# Fitting a nanobody to a DUF2695 protein

A tryptophan lies among the helices of this site on a DUF2695 domain-containing protein from Arthrobacter, along with leucines, charged residues and a short loop. The binder is a nanobody, numbered sequentially along its chain. All structures and binding outcomes here are computed, not measured.

Target sequence: MDDQQVPDIEGQLRLLSDQLTLPKPGECLLCYTYRMLEFGCNGLIWARHYRDLMAPRATGLEARLAAKGGYCDCEIFANGYEPNADLWDPGGYCAEHQPDPLPPCQQVRRGSTQPCRLWRPRWRPPGGRVYRWW

Starting nanobody: EVQLQASGGGFVQPGGSLRLSCAASGATFGVLIMGWFRQAPGKEREFVSAIFRKSGDGHYYADSVKGRFTISRDNSKNTVYLQMNSLRAEDTATYYCAWLTLESSGEYKVYWGQGTQVTVSS

Here is the predicted structure of the unmutated complex.
Amino acid sequence: MDDQQVPDIEGQLRLLSDQLTLPKPGECLLCYTYRMLEFGCNGLIWARHYRDLMAPRATGLEARLAAKGGYCDCEIFANGYEPNADLWDPGGYCAEHQPDPLPPCQQVRRGSTQPCRLWRPRWRPPGGRVYRWW
Amino acid sequence: EVQLQASGGGFVQPGGSLRLSCAASGATFGVLIMGWFRQAPGKEREFVSAIFRKSGDGHYYADSVKGRFTISRDNSKNTVYLQMNSLRAEDTATYYCAWLTLESSGEYKVYWGQGTQVTVSS
């Protein structure tokens, strides 16, 4: 790590931040966004950061995520996608279980915004809501 | 927008200790790195220490303070601390905290606190 004095202090902080926020090679949008949530959720900042670096032609990303209820980075997981339980279980529903950590991303093709196999779309129940009025 | 308040500076003899605090108010979403810098009169501001906001991640120190200073954080209070032990005259400076965020625009922004003076008598 850089222990040396640098004249552009703000530039040094930005370089260190880039190391923290760069997607890994082959990393899918969801694995990236999931691990970035520890830094917080403010709109789609992580999903857009991924797109700008890894999939710049995916200009419809925000609309696709919103169609699945993902208006911010955390809603992507609350509404749109869930862990593939066949591969891992992040836990968090029981204090007596230790959650599985996020496994290594199973990777996607360059330019893709699709999830890897660690994720699957949340199932939407068939049928409609019963709307009751007088 | 983040506003930072640094405190804990003072007058201390060589070999003494001080604990600096930097508390943030306002929105802290997107904060990545929280750090301390110092500036002695007539010198450029220099890096002292930094800590990632993410739990379990790295702590960084300038060579001149390794082993003597310890950075820590309390994310529930939006506060970062610098425990300064074995203070020396050359540690005399105004100490500034800085927090780096990734803004919703996709741009990085650095927020600076007001300085707190540390004076170590020779």

Each mutant is made from the running best and compared with it. Mutations are always in the binder.

## 1. L32→Y

Binder L32, in CDR1, packs against target T21, F39 and W46. Does L32→Y make the nanobody bind better?

No, it is predicted to bind worse, and the starting design stays. The mutant has no reliable pose to inspect, but tyrosine may be too bulky beside the target's two aromatic side chains.

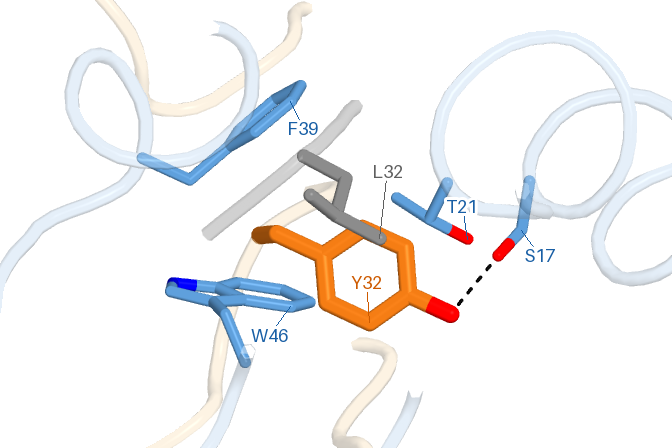
L32→Y near target S17, T21, F39 and W46, with the old side chain gray, the new one orange and target residues blue. Throughout, dashed lines are the polar contacts of just the one model drawn; the discussion ignores those that don't recur across predictions.

## 2. L102→F

In CDR3, L102 rests on target W46 and H49. Does L102→F leave binding intact?

Yes, and predicted binding improves greatly, making this the running best. F102 keeps both partners and adds target I45. Its broad ring probably covers this largely aromatic patch more fully than leucine does.

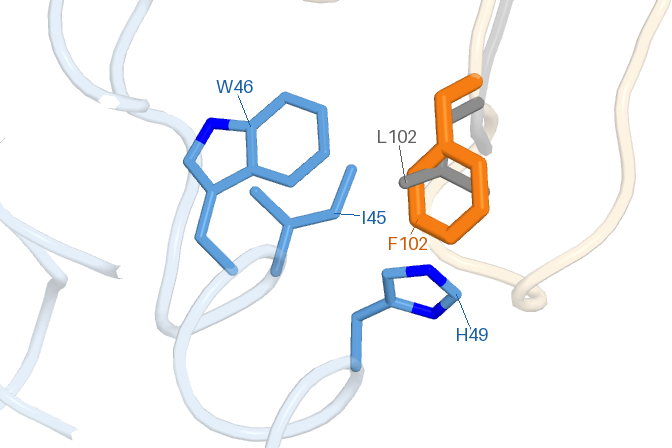
L102→F beside target I45, W46 and H49.

## 3. G30→N

G30, in CDR1, forms a backbone-to-backbone hydrogen bond with target F39. Is G30→N bad news for binding?

Yes, predicted binding suffers, so the mutation is dropped. N30 only grazes target F39 through N42 and I45. The backbone bond disappears, as does binder L32's contact with target T21, suggesting that the loop sits less well in this setting.

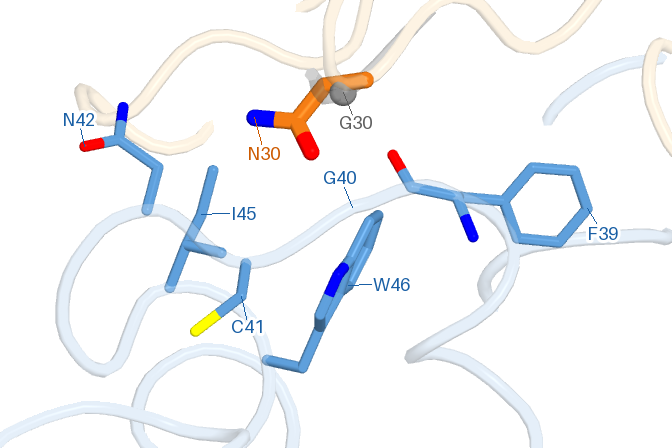
G30→N near target F39, G40, C41, N42, I45 and W46.

## 4. G30→P, F102→N, Y108→V

Binder G30 bonds to target F39, and F102 covers I45, W46 and H49. Y108, in CDR3, lies along target R14, S17 and T21 and hydrogen-bonds to D18 and T21. With G30→P, F102→N and Y108→V, is binding better, worse or the same?

Far worse, by prediction, and none is kept. No dependable pose emerges. Proline constrains the backbone while the other mutations remove two contacting rings, so any of them could contribute.

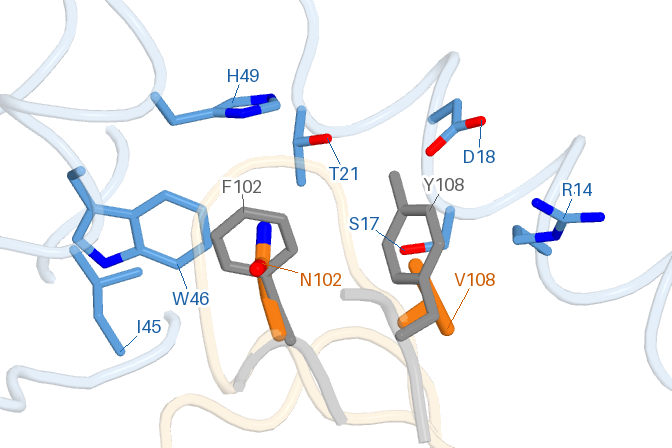
Y108→V and F102→N with target R14, S17, D18, T21, I45, W46 and H49.

## 5. I33→S, R53→Q, V110→L

I33 (CDR1) packs against target L16, S17 and L20, R53 (CDR2) against F39, and V110 (CDR3) against L13. Up, down or flat: where does binding go after I33→S, R53→Q and V110→L?

Sharply down in the prediction, leaving the running best unchanged. Q53 and L110 retain their partners, but S33 makes no lasting contact. Lost nonpolar cover over the target's leucines is a likely cause, though it is not tested alone.

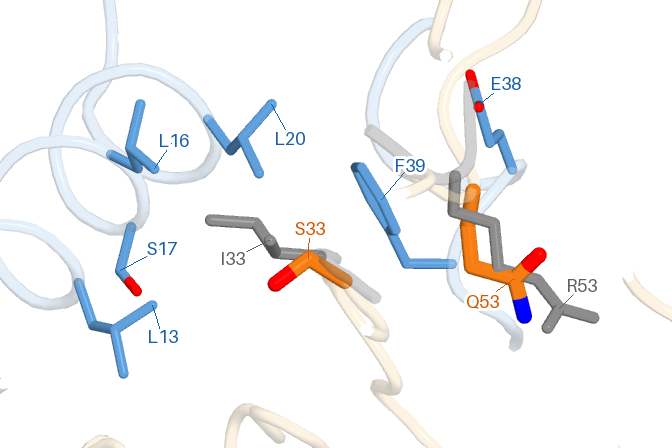
I33→S and R53→Q near target L13, L16, S17, L20, E38 and F39.

## 6. G30→N, L100→V

Binder G30 has its backbone bond to target F39, and L100, in CDR3, touches L13. Do G30→N and L100→V together strengthen binding?

Yes, predicted binding goes up, and both enter the running best. N30 now packs against target I45 and W46, V100 keeps L13, and binder R53 gains a salt bridge to E38. Since G30→N alone is unfavorable, L100→V makes the difference here. The smaller side chain may let the loops settle differently, though its own contact does not explain the gain.

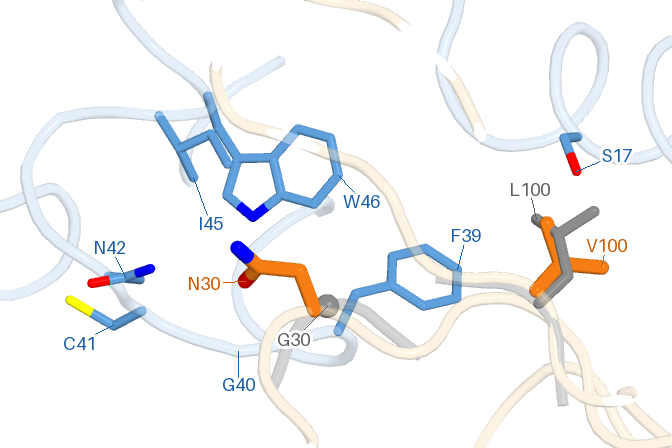
G30→N and L100→V with target S17, F39 through N42, I45 and W46.

## 7. I33→L, F52→I, V110→I

Binder I33 meets target L13, L16 and L20, F52 (CDR2) meets L16 and L20, and V110 meets E10 and L13. Does binding survive I33→L, F52→I and V110→I?

Yes, predicted binding is essentially untouched, and the running best stays. L33 holds only target L16, I52 touches L20 and F39, and I110 adds R14. Binder R53 loses its salt bridge. All three positions remain nonpolar, and gains may offset losses.

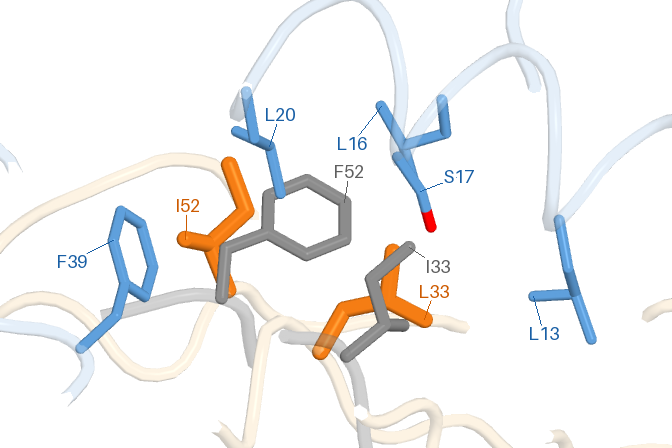
I33→L and F52→I near target L13, L16, S17, L20 and F39.

## 8. F52→I

Binder F52 lies against target L16 and L20. Is F52→I on its own a setback?

No, the prediction is about neutral, and the mutation is not adopted. I52 contacts both leucines, so a ring seems unnecessary here. Binder R53 again loses its bridge to target E38, while N30 gains a hydrogen bond to the backbone of G40.

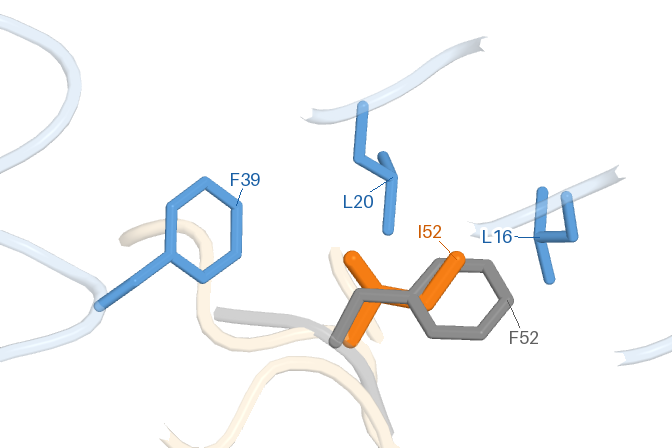
F52→I beside target L16, L20 and F39.

## 9. N30→V, F52→Q, V110→I

Binder N30 touches target I45 and W46, F52 touches L16 and L20, and V110 touches E10 and L13. Do N30→V, F52→Q and V110→I make binding better, worse or the same?

Better, as modelled, and all three join the running best. V30 packs against target F39, G40, C41, I45 and W46, and neighboring V31 gains a backbone-to-backbone hydrogen bond with F39. Q52 keeps only L20, and I110 adds R14. The gain comes despite binder R53 losing its salt bridge and K54 approaching the like-charged target R35. Valine plausibly suits its mostly nonpolar niche, but no mutation can take sole credit.

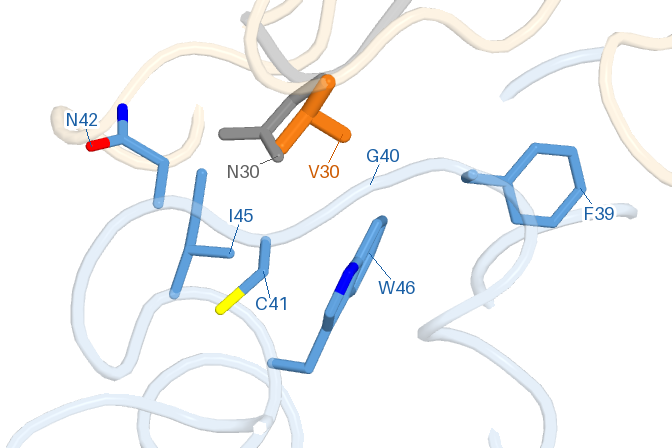
N30→V among target F39, G40, C41, N42, I45 and W46.

## 10. F29→L

F29, in CDR1, leans on target N42. Does binding go up, down or stay flat after F29→L?

It is predicted to stay about flat, so F29 remains. Leucine reaches the same asparagine, suggesting that this contact does not need a ring.

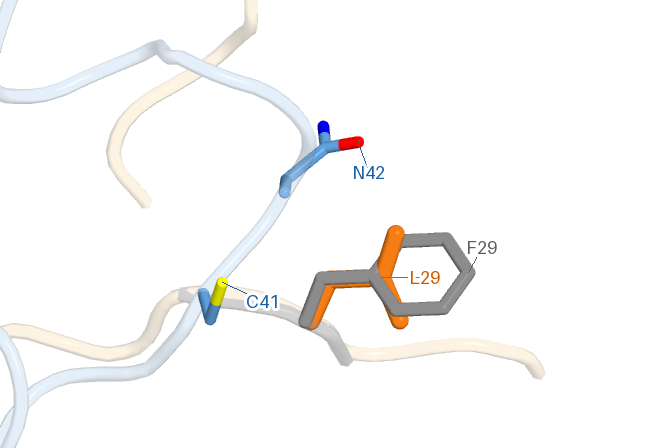
F29→L near target C41 and N42.

## 11. K54→N, F102→Y

K54, in CDR2, packs against target E38 and F39, close to the positive R35. Binder F102 covers I45, W46 and H49. Do K54→N and F102→Y improve binding?

No, predicted binding stays about the same, and neither is kept. N54 preserves the packing without the like-charge pairing, and Y102 preserves the ring contacts and adds a hydrogen bond to target H49. The contacts do not explain why these apparent benefits bring no gain.

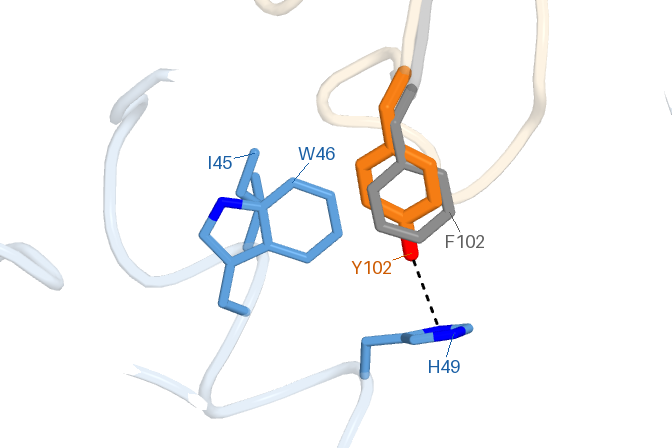
F102→Y beside target I45, W46 and H49.

## 12. V31→I, Y108→F, I110→L

Binder V31 bonds through its backbone to target F39. Y108 lies along R14, S17 and D18, hydrogen-bonding to these and T21, and I110 touches E10, L13 and R14. Do V31→I, Y108→F and I110→L leave binding intact?

No, they impair predicted binding and are discarded. I31 keeps the backbone bond, but F108 packs without hydrogen bonds, L110 loses target R14, and binder W112 loses its hydrogen bond to E10. The missing tyrosine hydroxyl may account for part of the decline.

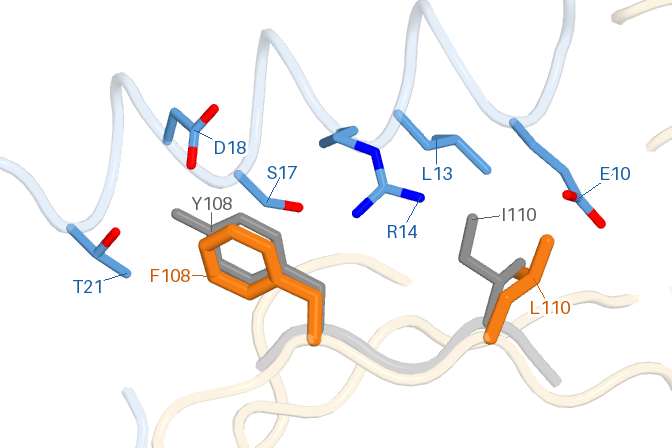
Y108→F and I110→L with target E10, L13, R14, S17, D18 and T21.

## 13. L32→G, S104→G

Binder L32 sits against target S17, T21, F39 and W46, while S104, in CDR3, has a backbone hydrogen bond to R48. Are L32→G and S104→G bad news?

Yes, predicted binding suffers badly, and both are dropped. The pose is too uncertain to read. Removing leucine probably leaves a gap, and two glycines could also loosen the loops.

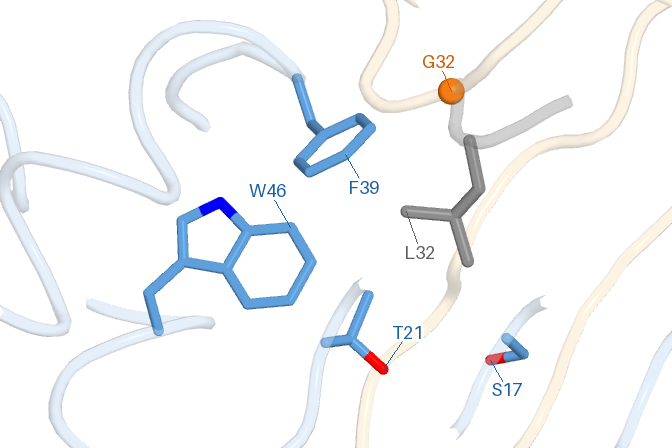
L32→G near target S17, T21, F39 and W46.

## 14. L32→F, Y108→F

Binder L32 contacts target S17, T21, F39 and W46, and Y108 hydrogen-bonds to R14, S17, D18 and T21. Is the L32→F, Y108→F mutant better, worse or the same?

Its predicted binding is far worse, so the running best holds. F32 loses target S17, and F108 retains packing but only one hydrogen bond, a backbone link to R14. The drop exceeds that of mutant 12, which shares Y108→F. This hints that a ring fits poorly at position 32, as with tyrosine, although the accompanying mutations differ.

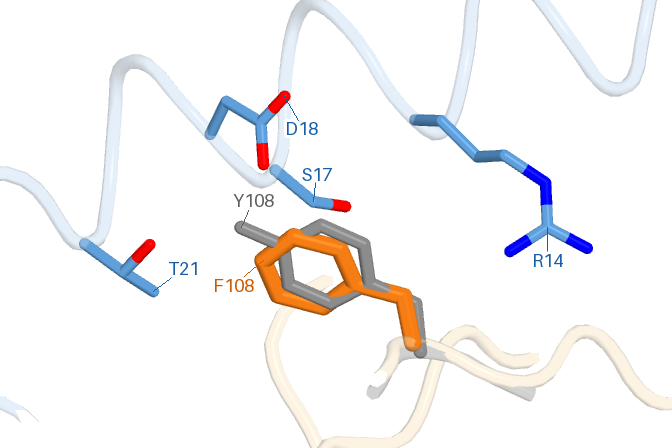
Y108→F beside target R14, S17, D18 and T21.

## 15. I33→H, R53→S, Y108→T

Binder I33 packs against target L16, S17 and L20, R53 touches F39, and Y108 spans R14 to T21. Up, down or flat after I33→H, R53→S and Y108→T?

Down, according to the prediction, and none is retained. H33 adds target L13 and a hydrogen bond to S17, but S53 scarcely reaches F39. T108 bonds to R14 and D18 without the ring's packing, and binder V31 loses its backbone bond. These losses may together outweigh the new contacts.

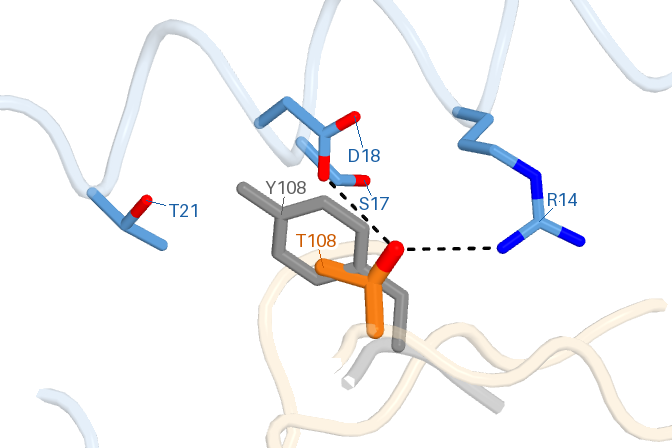
Y108→T near target R14, S17, D18 and T21.

## What this target wants

The best design overall is mutant 9, carrying G30→V, F52→Q, L100→V, L102→F and V110→I. It is predicted to bind far better than the start, with a confidently modelled interface.

Final nanobody: EVQLQASGGGFVQPGGSLRLSCAASGATFVVLIMGWFRQAPGKEREFVSAIQRKSGDGHYYADSVKGRFTISRDNSKNTVYLQMNSLRAEDTATYYCAWVTFESSGEYKIYWGQGTQVTVSS

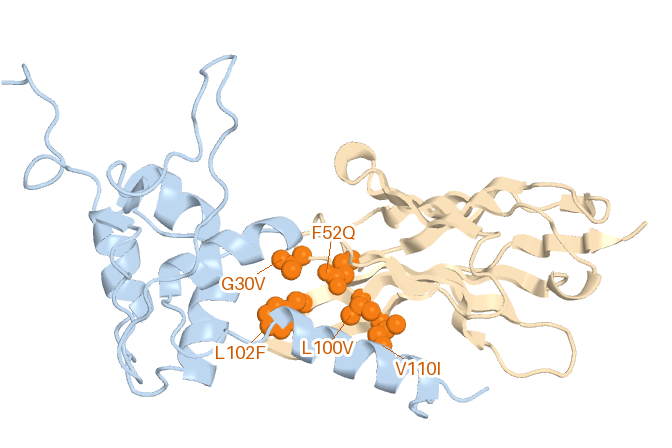
The final complex, with the target pale blue, the binder pale orange and side chains that differ from the start as orange spheres.

The predictions favor an aromatic ring at binder position 102, over target I45, W46 and H49, and leucine at 32, against T21, F39 and W46. They favor tyrosine at 108, combining packing with hydrogen bonds to target D18 and T21, although it is only ever replaced alongside other mutations. Valine at 30 appears to suit the niche beside target F39 and W46, with V31 supplying a backbone bond.

Along the target's leucine-rich helix, the models favor aliphatic side chains at binder 33, 100 and 110, with valine preferred to leucine at 100 when 30 is asparagine. Framework residues F37, R45, Y60 and W112 extend the contact over target I9, E10, L13 and L16. Binder positions 29, 52 and 54 look more tolerant.

The predictions argue against rings or glycine at 32, polar replacements at 33, and giving up the ring at 102 or the tyrosine at 108, with the caution that most of these changes are tested only in combination.